# Swaps in a minibinder against an ArsR/SmtB family transcription factor

Target, a bacterial ArsR/SmtB family transcription factor: MLNDNAEARDDAADPLDAIELQEMLLVLGDPVRFKIVKGLARLGEANCTRLDLPVSKSTATHHFQVLRNAGVISTRNEGTARLSTLREREMERRFPGFLKAVLQQQD

Starting binder: MSKEEVREKLYKLFIKLKLIIKEIKKNFKKEKVDFKEDELKSILKAMKPLLKDADKEGKKIYKLAQKEYDDFKKAYKKKKKKKKKKKKKKR

Backbone model:
């Protein structure tokens, strides 16, 4: 289903509008990014440390950047912490059923 | 089965395929590489009957999965060929 209700004045920079399905499948077809997405779904909002990822901090930072660039997560600063959340509503609107399929997949 | 349900199943199978391929490719630098061909083929076989009920997007997911498998098979054959050449040089 195409989204006919795009916000013309506010949505020009939304990466979810630009990314194709095949690229999104590749973004979430990575074990570390998969774990990040599942962790954020459980916690709601988290930084890298809360997710207990099996990689170095610099590697985790890279994966967060890939997810952010694809529009899967948003990140805000709170003091010295960088807190990320899943863009669940936007993901469901752009790719109906996709995030559900990712979250039901076993590691 | 609705087209939405079919698409969700195809998403799950593609993600499973991609995760397996990524794990195998991580081990390409090692002498032992398990291709897991039967497991990868079984995922593709599970996707194929879903195509009769799939929408355009679902059919694209299958084409991408087949391309991922074909590209991986080529990469595996190239790695196996290089390994054979290295054994000849170790005499």
């Amino acid at each position: 289903m195409l989204n006919d209700n795009a916000e013309a004045r506010d949505d020009a920079a939304d990466p979810l509008d630009a990314i194709e399905l095949q690229e999104m499948l590749l973004v979430l077809g990575d074990p570390v990014r998969f774990k990040i997405v599942k962790g954020l779904a459980r916690l709601g909002e988290a930084n890298c440390t809360r997710l207990d990822l099996p990689v170095s901090k610099s590697t985790a930072t890279h994966h967060f950047q890939v997810l952010r660039n694809a529009g899967v997560i948003s990140t805000r600063n709170e003091g010295t912490a960088r807190l990320s959340t899943l863009r669940e509503r936007e993901m469901e609107r752009r790719f109906p059923g996709f995030l559900k399929a990712v979250l039901q997949q076993q590691d | 089965m609705s087209k939405e349900e079919v698409r969700e199943k195809l998403y799950k199978l593609f993600i499973k395929l991609k995760l397996i391929i990524k794990e195998i490719k991580k081990n390409f630098k090692k002498e032992k590489v398990d291709f897991k061909e039967d497991e990868l083929k079984s995922i593709l076989k599970a996707m194929k009957p879903l195509l009769k009920d799939a929408d355009k997007e679902g059919k694209k997911i299958y084409k991408l999965a087949q391309k991922e498998y074909d590209d991986f098979k080529k990469a595996y054959k190239k790695k196996k060929k290089k390994k054979k050449k290295k054994k000849k040089k170790k005499r």

All structures here are modelled, and every binding outcome is a prediction drawn from them rather than a measurement.

1. The binder swap E57D is expected to help. On helix 3, aspartate keeps glutamate's charge and its contact with target L21, using a side chain one carbon shorter. Elsewhere, binder R7 gains a hydrogen bond to the backbone of target P96, which may contribute, though its link to the swap is unclear. This variant becomes the running best.

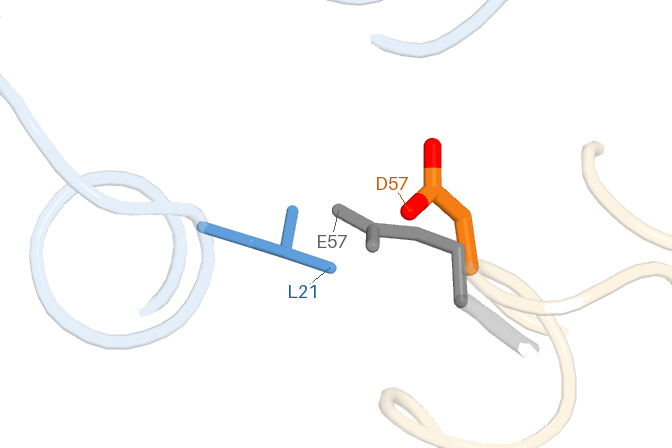
E57D beside target L21, with the old side chain gray, the new one orange and target residues blue. Dashes in these pictures mark polar contacts in a single prediction; the text counts only contacts that most of the models share.

2. K16S with L19E, both on helix 1, is predicted to weaken binding greatly. In the running best, K16 only grazes target Q105, while L19 rests against target D30, P31 and F34. The variant cannot be placed reliably, so its contacts are unknown. Trading a hydrophobic group for a negative charge beside D30 is a plausible cause, but the swaps are not separated. Neither is kept.

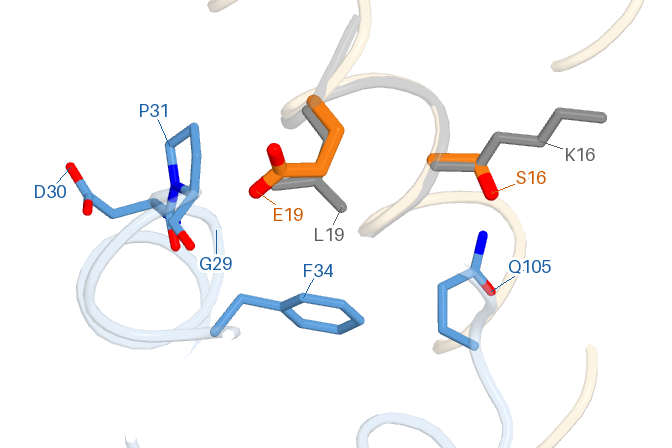
L19E and K16S, laid onto the earlier pose, near target D30, P31, F34 and Q105.

3. The variant with K16Y and K60M is expected to be a much weaker binder. The lysines it replaces only brush target Q105 and L21, respectively, yet no dependable binding arrangement emerges. Such light contacts do not explain the loss, and both lysines stay.

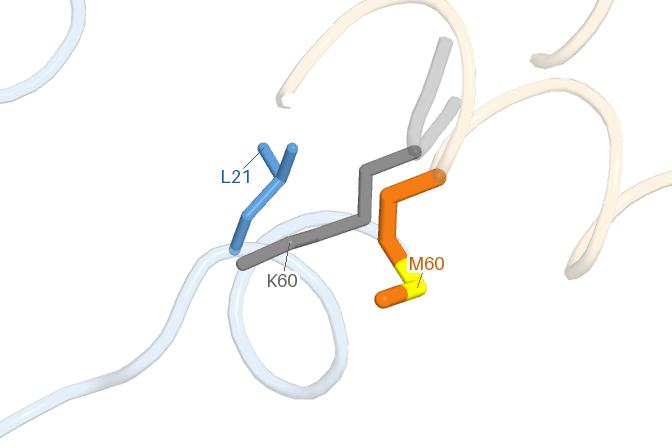
K60M beside target L21.

4. Pairing I15G with L19Y is expected to hurt badly. Binder I15 sits against the target's hydrophobic F34, F98 and V102, with binder L19 one turn along. Glycine removes a side chain and can loosen a helix, while tyrosine may crowd the neighbouring site. Either could be responsible, and the variant's placement is uncertain. Both are dropped.

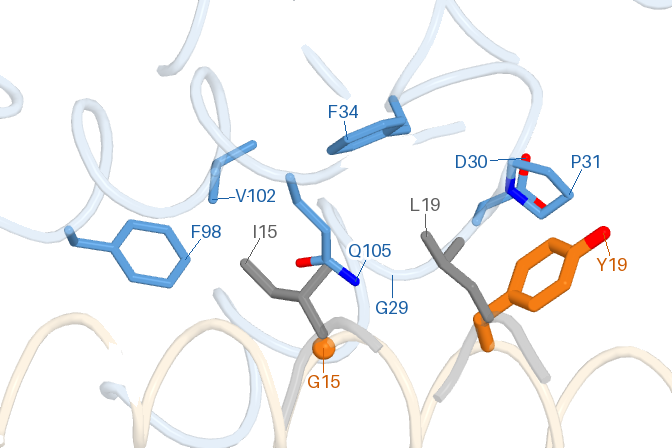
L19Y and I15G among target D30, P31, F34, F98 and V102.

5. E8V and K60E together are predicted to strengthen binding. Binder position 8 gives up a salt bridge to target K100, keeps target G97 and adds A101, a surface of small residues that plausibly suits compact, nonpolar valine. E60 settles against target L21, which the lysine only skimmed. Credit cannot be divided here, and both swaps enter the running best.

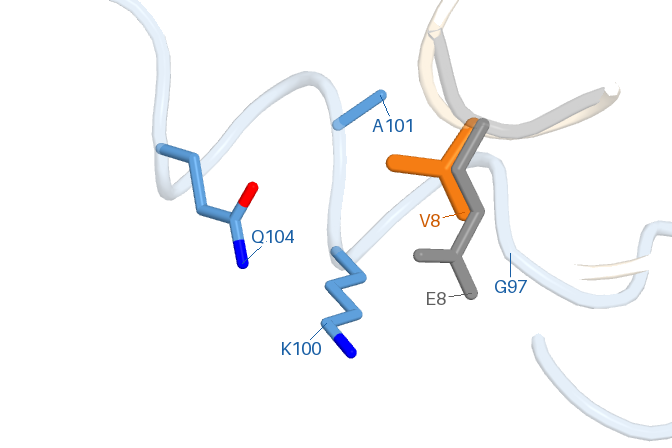
E8V near target G97, K100, A101 and Q104.

6. V8Q is expected to hurt. Valine lies snugly on target G97 and A101, whereas glutamine makes only glancing contact with them and K100. Binder R7 also loses its hydrogen bond to target P96. This suggests that a short hydrophobic group fits better than a long polar one, and V8 remains.

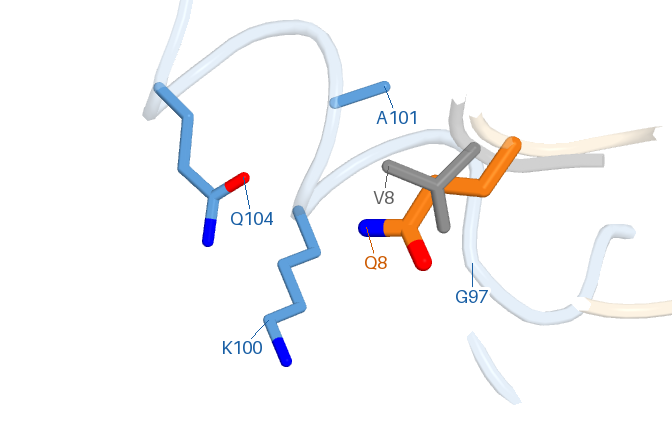
V8Q near target G97, K100 and A101.

7. With E4Q and F35K, binding is predicted to weaken sharply. Neither original residue holds a steady target contact, and afterwards Q4 merely grazes target E92. The contacts do not explain the result. Binder F35, in a loop, might support the binder's own fold in a way lysine cannot. The pair is discarded.

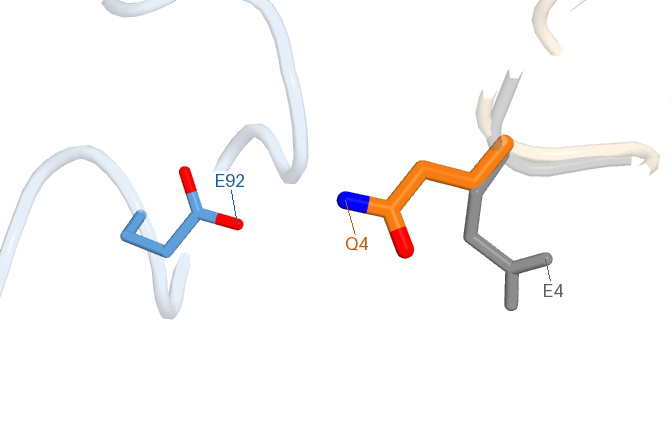
E4Q beside target E92.

8. Y11F gives what is expected to be a weaker binder. On helix 1, tyrosine spans target L21, L25, G97, F98 and A101. Without its hydroxyl, the ring leaves L21 and G97 for target L28 and V102, and binder R7, V8 and K12 each lose a contact. The shifted ring may unseat its neighbours. The running best is unchanged.

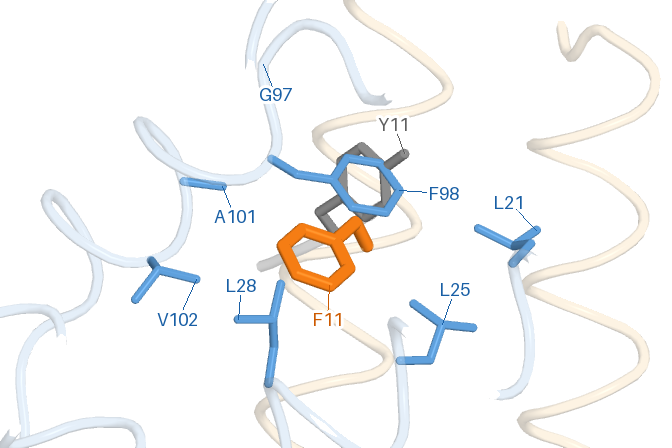
Y11F among target L21, L25, L28, F98 and V102.

9. Y11I is predicted to strengthen binding. Of tyrosine's partners, isoleucine retains only target F98 and A101. Meanwhile binder K22 gains a hydrogen bond to the backbone of target G29, and binder I61 meets target L21. The smaller side chain may let other parts of the binder settle closer in this design. I11 is carried forward.

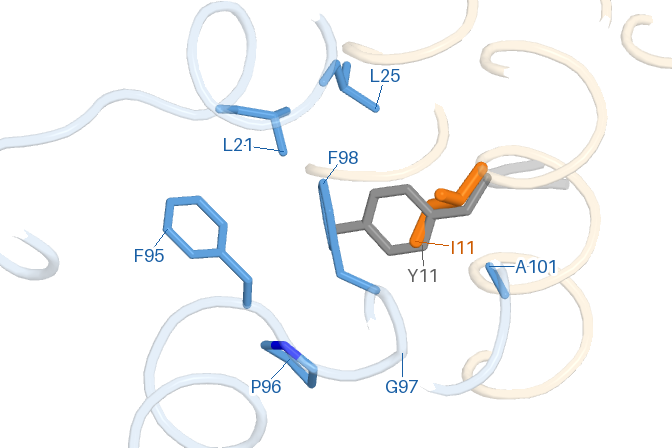
Y11I near target L21, L25, F98 and A101.

10. I11F plus L19I is expected to hurt severely. Phenylalanine again reaches target L28 and V102, while I19 loses leucine's hold on target D30 and scarcely reaches P31. Hydrogen bonds from binder K12 to target Q105 and binder K22 to target G29 disappear. Both swaps may disturb the seating of helix 1, and neither is kept.

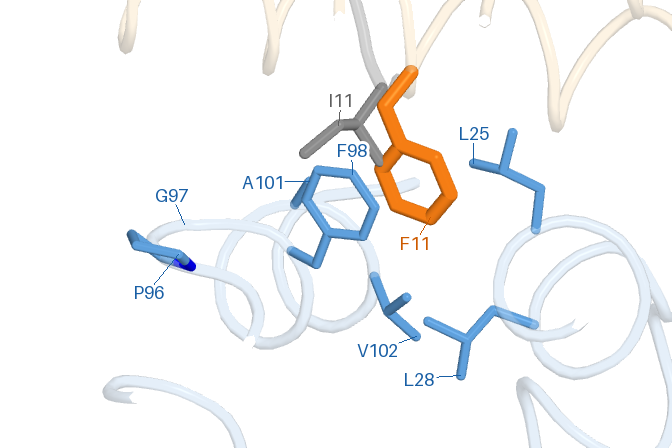
I11F among target L25, L28, F98, A101 and V102.

11. The variant carrying L64F and E68Q, on helix 3, is expected to be a stronger binder. Leucine contacts target Q22, and phenylalanine extends that coverage to target L25 and L26. Binder position 68 only brushes L26 either way. Burial of the two target leucines seems the likelier cause, although L64F is not isolated. Both join the running best.

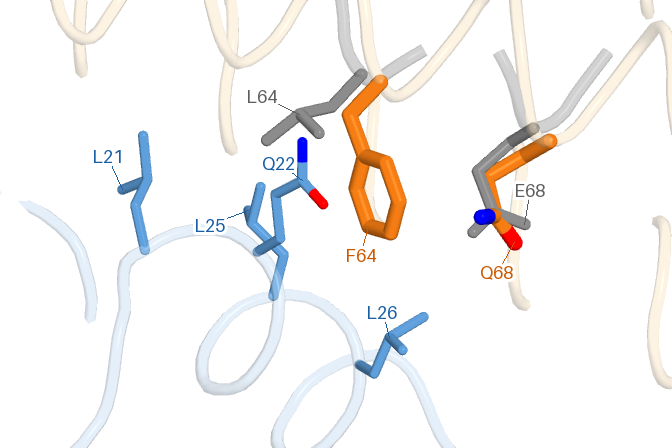
L64F and E68Q near target Q22, L25 and L26.

12. K18T is predicted to weaken binding. Both side chains lie against target G29, but binder K22 loses target P31 and binder F64 loses target L26, each picking up another contact instead. Short, branched threonine suits helices less well and may shift the binder slightly. K18 stays.

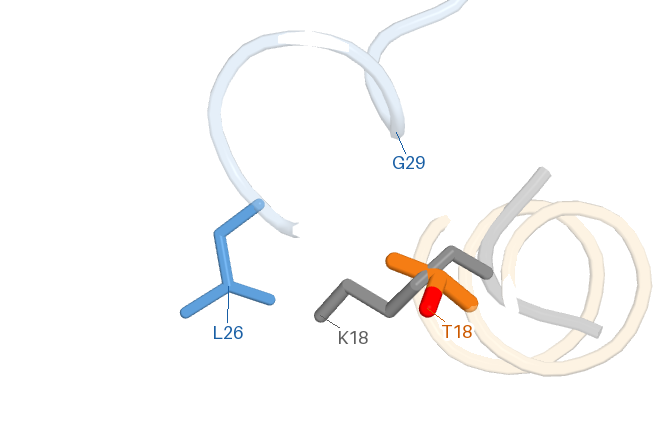
K18T beside target L26 and G29.

13. The reversal I11Y is expected to make little difference. Tyrosine regains target L21, L25 and G97 alongside F98 and A101. Isoleucine's earlier advantage thus appears to depend on its surroundings, perhaps because binder F64 now also covers L25. The running best keeps I11.

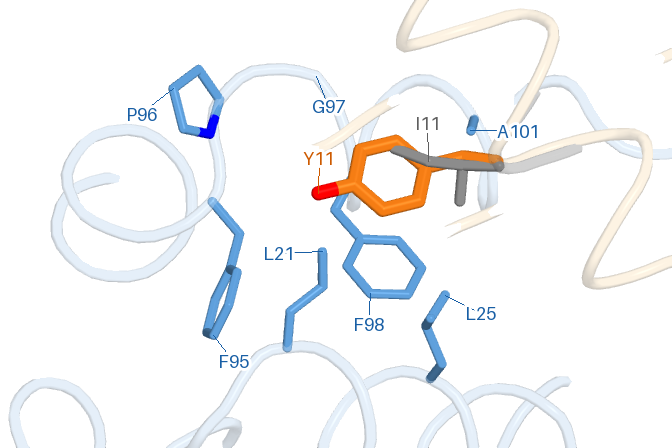
I11Y near target L21, L25, G97, F98 and A101.

14. F14I with K18Q leaves predicted binding about the same. Isoleucine preserves the contact with target L25. Glutamine stays on target G29 and adds a hydrogen bond to the L25 backbone, but binder I61 loses L25. Gains and losses may cancel, and neither swap is adopted.

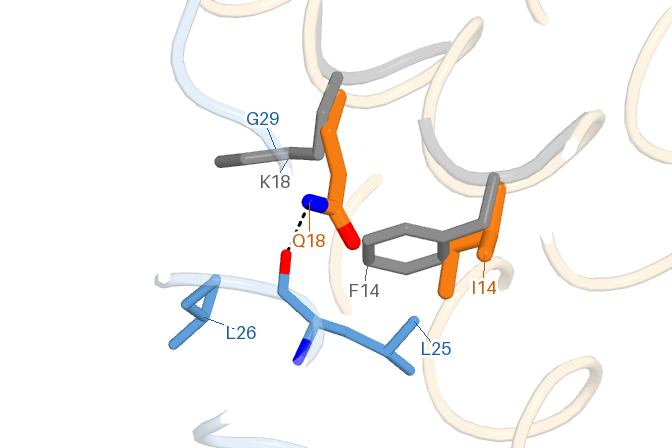
K18Q and F14I near target L25, L26 and G29.

15. Combining F14W and L19V is expected to hurt. Tryptophan keeps target L25, hydrogen-bonds to its backbone and reaches target L26. Valine, however, holds none of leucine's contacts with target D30, P31 and F34. That lost reach probably outweighs the larger ring's additions, and both swaps are set aside.

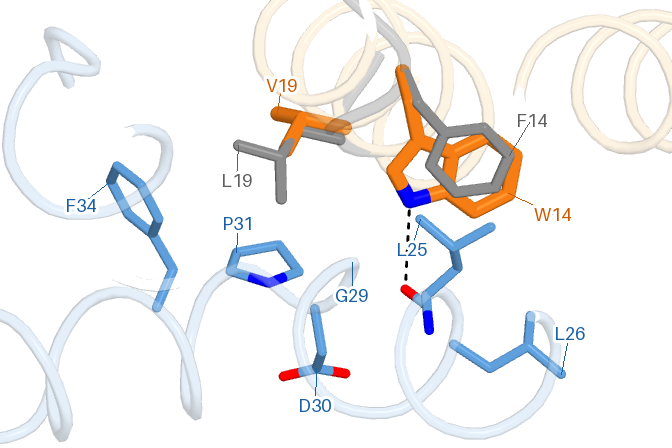
L19V and F14W near target L25, L26, D30, P31 and F34.

16. K12S is expected neither to help nor to hurt. Lysine lies along target A101 and Q104, with hydrogen bonds to Q104 and Q105. Serine bonds only to Q105, which suggests that the long chain and its charge are dispensable. K12 is retained.

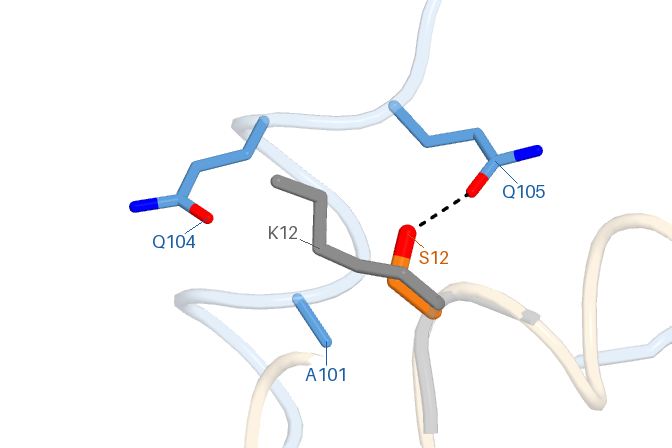
K12S beside target A101, Q104 and Q105.

17. For E4Q alone, little change in binding is predicted. Glutamine forms a hydrogen bond to target E92 where glutamate has no steady partner, but exposed hydrogen bonds compete with water and often add little. This points to F35K, alone or in combination, as the trouble in variant 7. E4 stays.

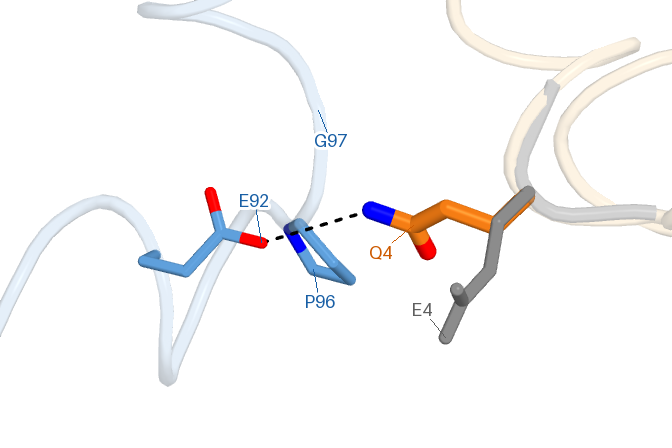
E4Q near target E92, P96 and G97.

18. The I61M variant is expected to bind about as well as the running best. Flexible methionine keeps isoleucine's contact with target L25 and also reaches target L21. Either hydrophobic side chain appears adequate here, and I61 remains.

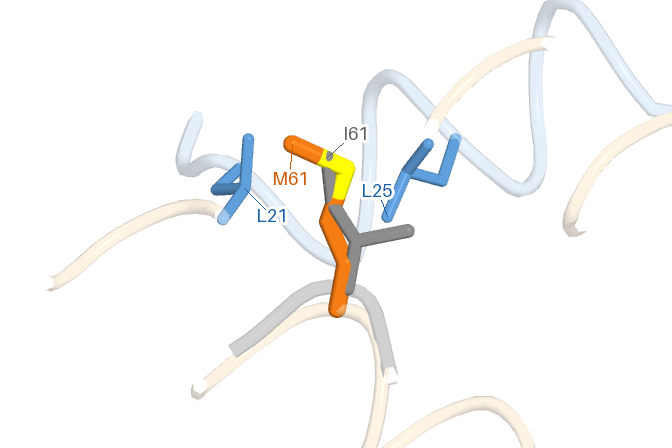
I61M beside target L21 and L25.

19. K12S with K88L is predicted to leave binding essentially unchanged. Serine again reduces lysine's contacts to a hydrogen bond with target Q105. Binder position 88, late in helix 3, has no lasting target contact as either residue. Neither swap is carried forward.

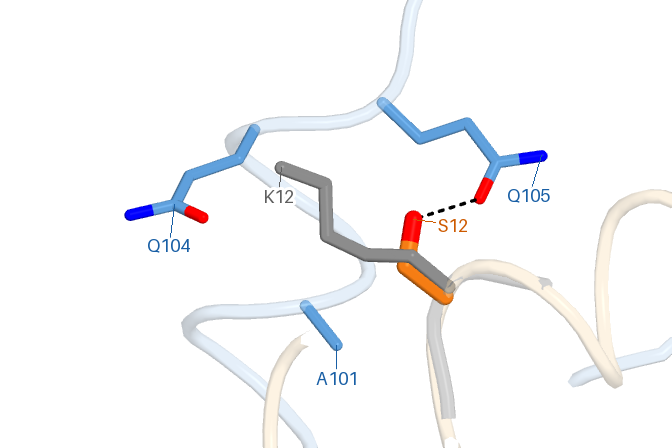
K12S with target A101, Q104 and Q105.

The overall best is variant 11, carrying E8V, Y11I, E57D, K60E, L64F and E68Q. Its interface is modelled with confidence, and it is expected to be a much stronger binder than the start.

Final binder: MSKEEVRVKLIKLFIKLKLIIKEIKKNFKKEKVDFKEDELKSILKAMKPLLKDADKDGKEIYKFAQKQYDDFKKAYKKKKKKKKKKKKKKR

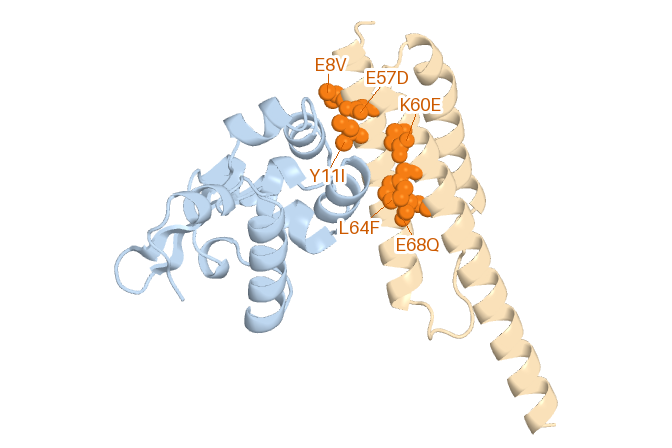
The final complex, with the target pale blue, the binder pale orange and side chains that differ from the start as orange spheres.

The predictions favor a binder that covers this target's hydrophobic surface with two helices. On helix 1, compact V8 suits target G97 and A101, I11 meets target F98 and A101, I15 covers target F34, and L19 reaches target D30, P31 and F34. Tyrosine serves equally at position 11 in the final setting. At the edges, binder K22 forms a salt bridge with target D30, though no swap tests it, and either lysine or serine at 12 bonds to target Q105.

On helix 3, the favored design lays aromatic F64 across target Q22, L25 and L26, with D57 and E60 against target L21. Binder position 61 accepts isoleucine or methionine against L25, which also meets a hydrophobic residue at binder position 14.

The predictions disfavor glutamine at binder position 8, phenylalanine at 11 and threonine at 18. Replacing binder I15, K16, L19 or F35 also looks risky, although that evidence comes only from paired swaps. Added contacts or hydrogen bonds do not by themselves assure stronger predicted binding, especially when existing packing is lost.